Mutations in a nanobody designed against a phage head closure protein

The target is a phage head closure protein: MMPREVISFQRAETVRSDSGQRVKKWEPVPVLTNIPAERRKRKVSNDVTLNAKEEFIDLSITFWVRYDESITDNLRIIYNGQIYRILDIDRKFHDNSCLITCVKVND

The starting nanobody, and first parent, is: QVQLVETGGGLVQPGGSLRLSCAASGFRVRYLTMGWARQVPGKGLEWVSRIYSSGSTDYQDSVKGRFTISRDNAKSTVYLQMNSLKPEDTAVYYCAKIFDMDDPGDALWGQGTQVTVSS

In silico complex, binder last:
């Protein structure tokens, strides 16, 4: 693993606002803050979409990180100040790592 | 901008068949947990079928044996084949990418497609 990126994770929590109302808030996961990651290239095998109209544009990003039991697919990722939602987590048992595929979702 | 777009709805007679398609834009559906839900007029939203990362599927009891969920990874598309349709299957059908299996509302939803089963 050759990590050149840094990512952080957040978990949704229900908290009370200053007015006492319950609101959903994304909070940092302390043990998953500024963790080293390698951005993995997606192999473009059979999806050569010809020029005039891109039938498929892959907006996902895949990160390779050290496995941590706190990494679950209901978290979101902060990367370079942008928010990403996790699509898939693929744990690699042989080297205790995982591949996390995520996309930016406009919330 | 990622999104899900459903097509294939329409008017069909009882006993007929329809195939719904859900095209994912901006991401691939391979190994993702995806699902179909429906909103029956005057009732709440209910899950119809899901396809898990493993490829395993599940179905609401009322549609087992009649509906089949599948996906075509080359086209980044999920399908719902609906056979032996009944008037009670009339609903707006929504496709979803499920983010949290323990929070059914935490999903990326499509816009929906109307299915009407009437004689």
């Amino acid at each position: 693993m050759m990590p050149r990126e840094v990512i952080s994770f957040q978990r949704a929590e229900t908290v009370r606002s200053d007015s006492g109302q319950r609101v959903k808030k994304w909070e940092p996961v302390p043990v998953l803050t500024n963790i080293p990651a390698e951005r993995r290239k997606r192999k473009v095998s059979n999806d050569v979409t010809l020029n005039a109209k891109e039938e498929f544009i892959d907006l996902s990003i895949t990160f390779w990180v050290r496995y941590d039991e706190s990494i679950t697919d209901n978290l979101r990722i902060i990367y370079n100040g942008q928010i990403y939602r996790i699509l898939d987590i693929d744990r690699k048992f042989h080297d205790n790592s995982c591949l996390i595929t995520c996309v930016k979702v406009n919330d | 901008q990622v999104q899900l777009v459903e097509t294939g709805g329409g008017l069909v007679q009882p006993g007929g068949s329809l195939r719904l398609s859900c095209a994912a834009s901006g991401f691939r559906v391979r190994y993702l947990t995806m699902g179909w839900a429906r909103q029956v007029p005057g009732k709440g939203l209910e899950w119809v079928s899901r396809i898990y990362s493993s490829g395993s599927t599940d179905y609401q009891d009322s549609v087992k044996g009649r509906f089949t969920i599948s996906r075509d990874n080359a086209k980044s598309t999920v399908y719902l084949q609906m056979n032996s349709l009944k008037p009670e299957d009339t609903a707006v059908y929504y496709c979803a990418k499920i983010f949290d299996m323990d929070d059914p509302g935490d999903a990326l939803w499509g816009q929906g497609t109307q299915v009407t089963v009437s004689s």

All structures and outcomes described here are computed predictions, and none has been measured in an experiment.

F27->A, in CDR1, is predicted to be strongly deleterious. The parent's phenylalanine rests against target L87, and with alanine the nanobody has no reliable placement on the target. A methyl group probably cannot fill the hydrophobic space that the ring leaves behind.

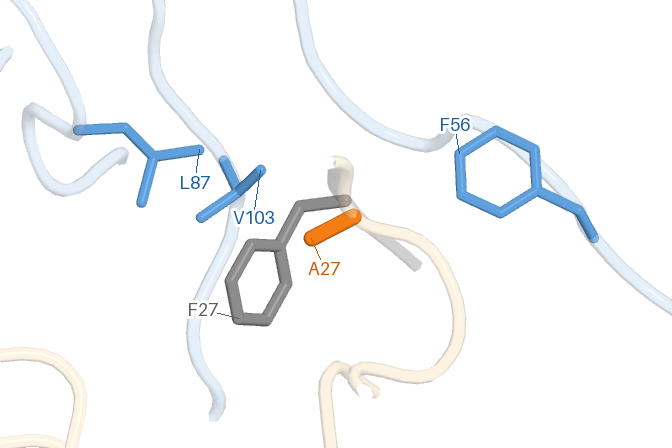
F27->A laid onto the parent's pose, with the old side chain in gray, the new one in orange and target F56, L87 and V103 in blue. These views use one predicted model apiece and draw its polar contacts as dashes; a bond that most other predictions lack is treated as absent in the text.

F99->R, in CDR3, is predicted to be very harmful. The parent's ring lies against target R85 and I86, whereas the variant has no convincing binding mode. Arginine would bring a positive charge up to the target's own arginine, plausibly trading good packing for repulsion.

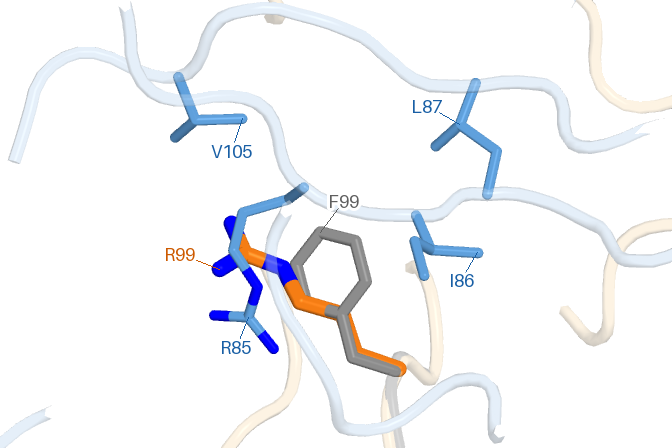
F99->R on the parent's pose, with target R85, I86, L87 and V105.

The CDR1 mutation G26->M is predicted to be severely deleterious. The glycine makes a main-chain hydrogen bond to the backbone of target L59, and with methionine the docking becomes uncertain. Such a close approach may depend on glycine's small size or its unusual backbone freedom.

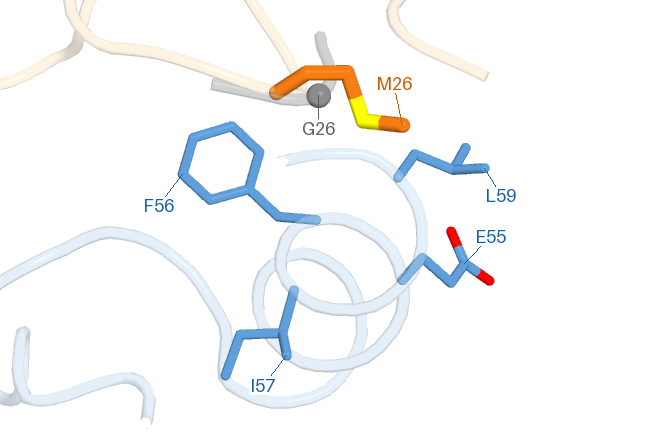
G26->M, with target E55, F56, I57 and L59.

Back in CDR3, F99->D is predicted to be highly harmful. Aspartate might seem a natural partner for target R85, but no dependable complex replaces the one in which the ring meets target R85 and I86. Since both charges fail here, the large nonpolar surface is probably what counts.

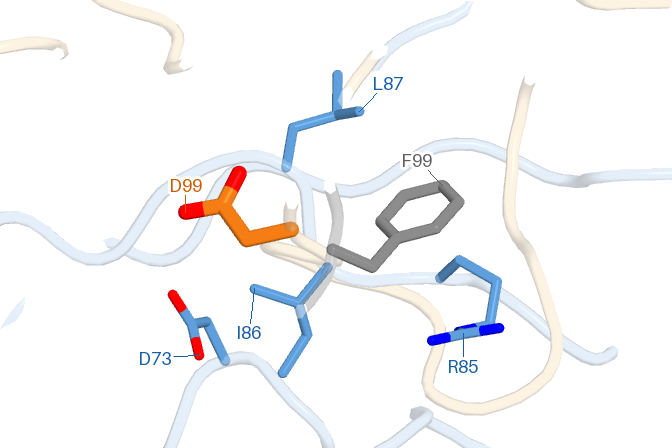
F99->D on the parent's pose, with target D73, R85, I86 and L87.

D106->E, also in CDR3, is predicted to be strongly deleterious. The parent's aspartate forms a salt bridge with target R85. Glutamate keeps the charge and adds only a methylene, yet the variant cannot be placed with confidence, suggesting that reach and geometry matter here.

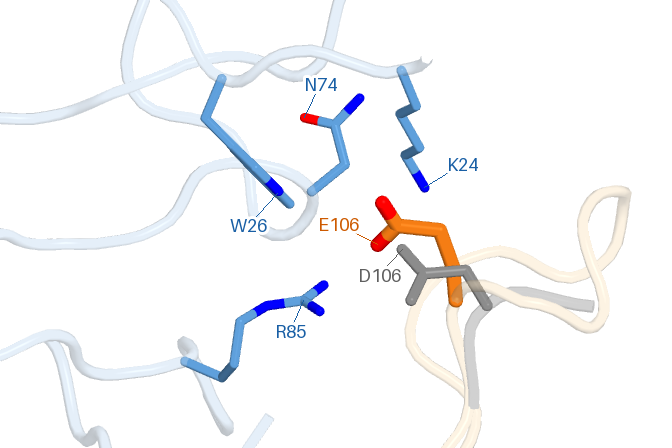
D106->E on the parent's pose, with target K24, W26, N74 and R85.

In CDR2, S54->D is predicted to be very harmful. The serine has no consistent contact with the target, but adding a negative charge there leaves the complex poorly defined. The contacts do not explain this result.

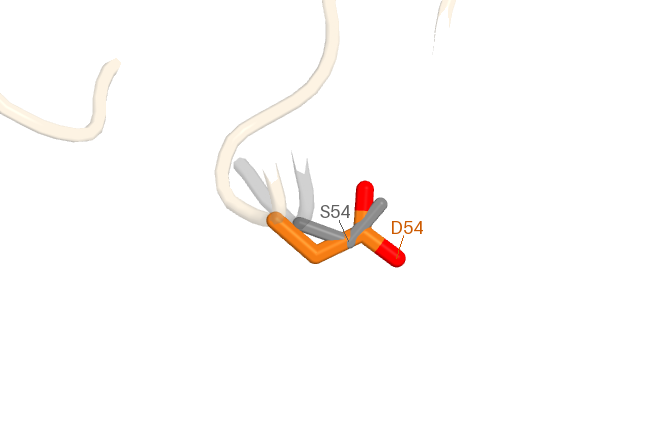
S54->D on the parent's pose, with no target residue close enough to draw.

R28->D, a charge reversal in CDR1, is predicted to be severely deleterious. The parent's arginine lies against target F56 and R42, despite sharing the latter's charge. An acid should relieve that repulsion, but the variant finds no clear seat. The long side chain's packing may outweigh its electrostatic cost.

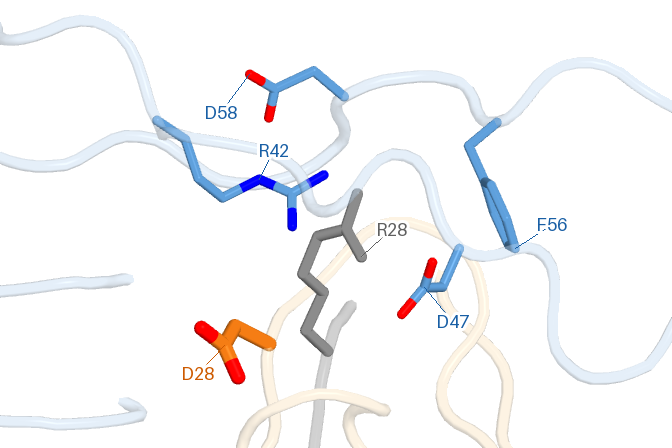
R28->D, with target R42, D47, F56 and D58.

The CDR1 variant F27->W is predicted to be highly deleterious. Tryptophan preserves the aromatic character of the contact with target L87, but gives no trustworthy arrangement of the two proteins. Taken with the alanine result, this suggests a space closely matched to phenylalanine.

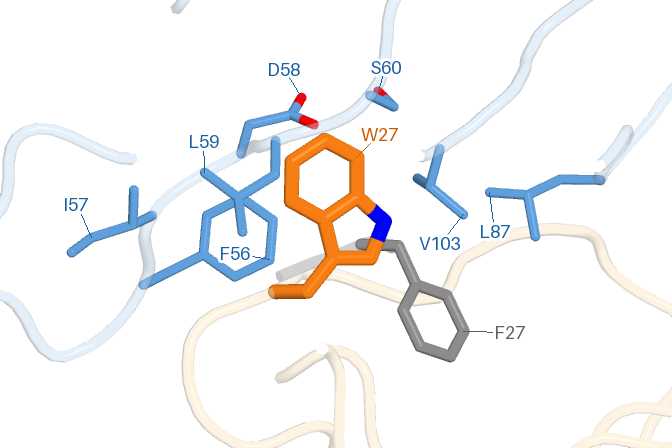
F27->W on the parent's pose, with target F56, I57, D58, L59, S60, L87 and V103.

I98->F, in CDR3, is predicted to be very harmful. The isoleucine makes no lasting target contact, and the variant's position on the target is unresolved, so the contacts offer no explanation. An indirect effect is possible, since the flanking binder residues K97 and F99 both touch the target.

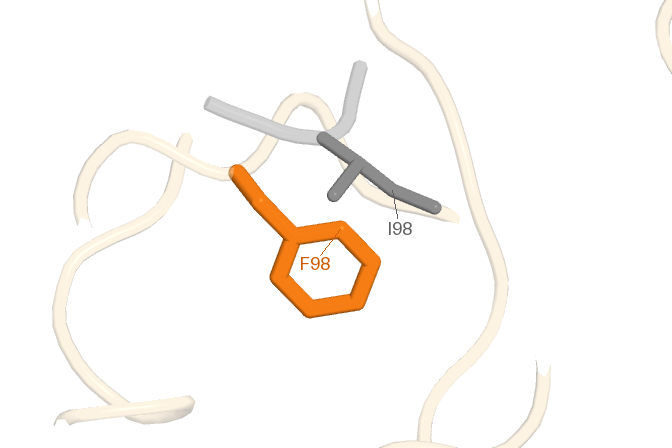
I98->F, with no target residue close enough to draw.

D106->Q is predicted to be strongly deleterious. Glutamine is longer than aspartate and neutral, so it can offer hydrogen bonds but cannot reproduce the salt bridge from CDR3 to target R85. That loss may be why no well-defined complex emerges.

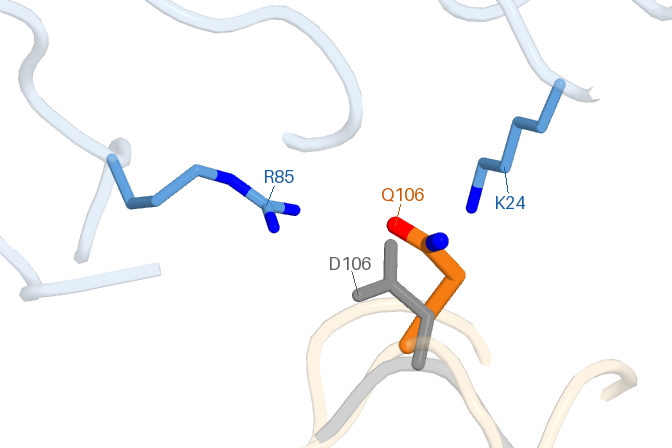
D106->Q on the parent's pose, with target K24 and R85.

At the same position, D106->L is predicted to be severely harmful. Leucine branches much as aspartate does, but gives target R85 no polar partner, and the docking is again unreliable. Together, the substitutions here suggest a need for both the negative charge and the short side chain.

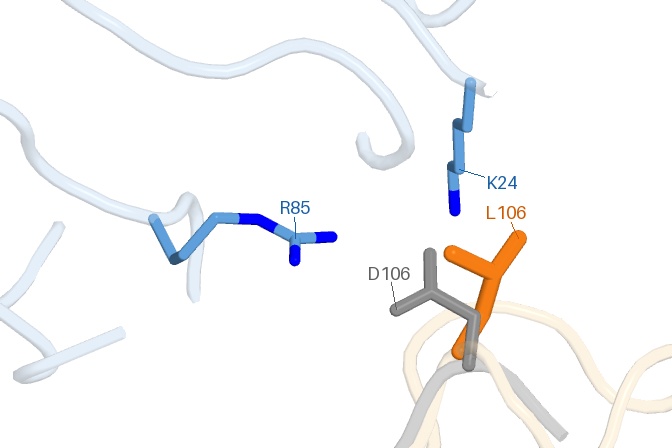
D106->L on the parent's pose, with target K24 and R85.

K97->N, at the base of CDR3, is predicted to be highly deleterious. The lysine leans on target L87, presumably through its methylene chain. Asparagine is shorter and has little nonpolar surface to offer a leucine, which could account for the variant's lack of a settled orientation.

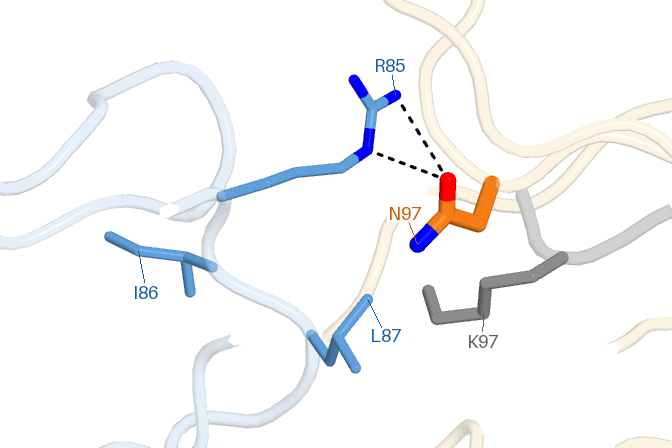
K97->N, with target R85, I86 and L87.

In CDR1, R28->M is predicted to be very harmful. Methionine removes the like charge beside target R42 while keeping a flexible chain that could, in principle, reach target F56. Still, no credible pose results. With aspartate also failing, the guanidinium group itself may matter, perhaps through its interaction with the aromatic ring.

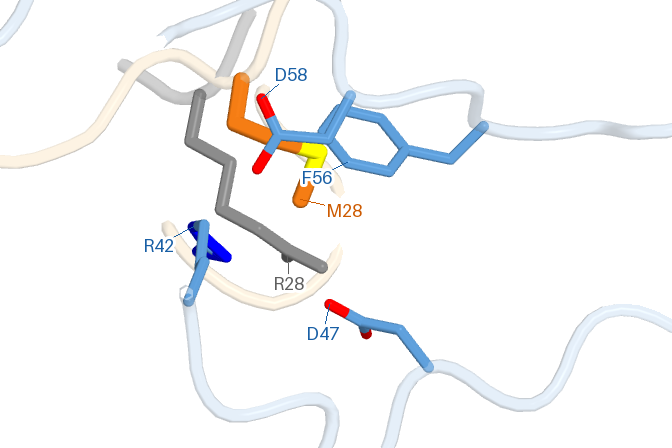
R28->M on the parent's pose, with target R42, D47, F56 and D58.

Y31->N, in CDR1, is predicted to be beneficial. The tyrosine only grazes target D88, and the asparagine has no persistent target contact, so no new interaction at this position explains the gain. Removing a bulky ring that contributes little may let the loops settle better. This variant becomes the parent.

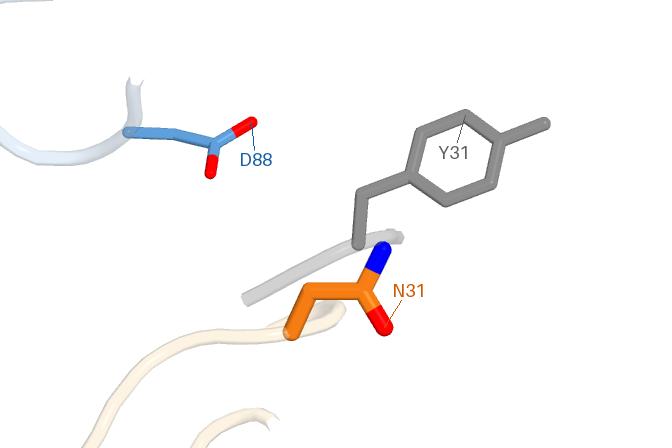
Y31->N, with target D88.

D103->T, in CDR3, is predicted to be strongly deleterious relative to the new parent. There, the aspartate sits against target K24 and forms a salt bridge with it. Threonine merely brushes the lysine, and the nanobody shifts on the target. The charge pair probably helps hold this part of the loop in place.

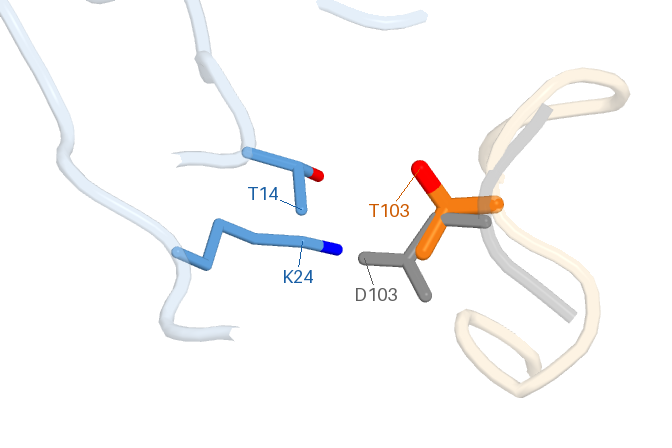
D103->T, with target T14 and K24.

D103->P is predicted to be very harmful. Proline stays in contact with target K24 but cannot form the salt bridge, and the binder again moves. Binder F99 gains a contact with target L87, which evidently does not compensate. Proline may also distort the loop, but the lost charge is the simplest explanation for both variants at this position.

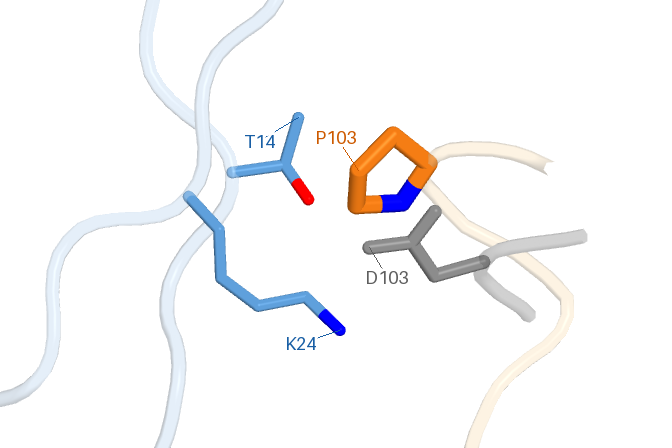
D103->P, with target T14 and K24.

I98->Y, in CDR3, is predicted to be helpful, and it is carried forward. Neither isoleucine nor tyrosine consistently touches the target, so direct contacts do not account for the gain. The contrast with phenylalanine could reflect tyrosine's hydroxyl group, but this parent also carries Y31->N, and the effects of side chain and background cannot be separated.

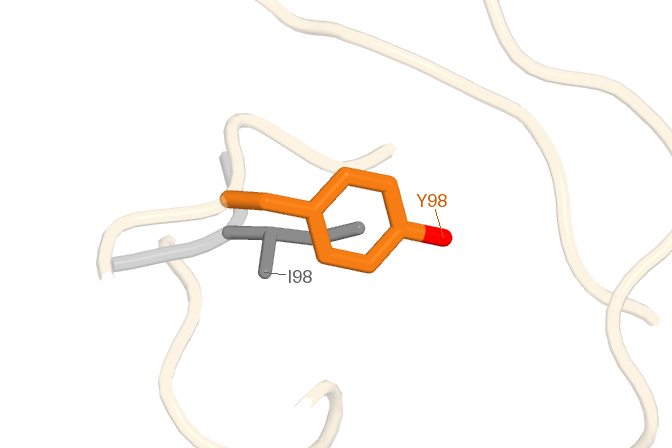
I98->Y, with no target residue close enough to draw.

The best design overall is Y31->N/I98->Y. It is predicted to be far better than the starting nanobody, with moderate confidence in the modelled interface.

Its sequence is: QVQLVETGGGLVQPGGSLRLSCAASGFRVRNLTMGWARQVPGKGLEWVSRIYSSGSTDYQDSVKGRFTISRDNAKSTVYLQMNSLKPEDTAVYYCAKYFDMDDPGDALWGQGTQVTVSS

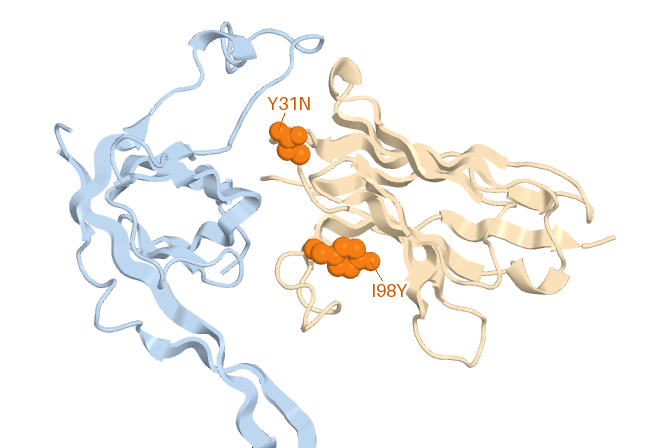
The whole final complex, with the target in pale blue, the binder in pale orange and the Y31->N/I98->Y side chains as orange spheres.

Against this target, the predictions favor a binder that combines closely fitted hydrophobic packing with acidic partners for the target's basic residues. In the final model, binder F27, L32 and K97 gather on target L87, while framework residue V2 of the binder meets target L59 and V103. Phenylalanine is preferred at binder position 27 over both alanine and tryptophan, and lysine at 97 over asparagine. Binder position 26 favors glycine, whose backbone hydrogen-bonds to target L59. Binder position 28 favors arginine against target F56, and 99 favors phenylalanine over a charged residue against target R85.

The salt bridges come from CDR3, where binder D103 pairs with target K24 and binder D106 with target K24 and R85. Aspartate is favored at both positions, and at 106 even glutamate is a poor substitute. Binder D100 also touches target N74, though, like binder V2 and L32, it is not tested by mutation.

The changes to avoid are resizing the packed side chains, neutralizing the bridging aspartates, replacing binder R28 merely because its charge looks misplaced, and putting aspartate at binder position 54. The predictions favor keeping the main contacts intact and pairing them with asparagine at binder position 31 and tyrosine at 98, both of which appear to help indirectly.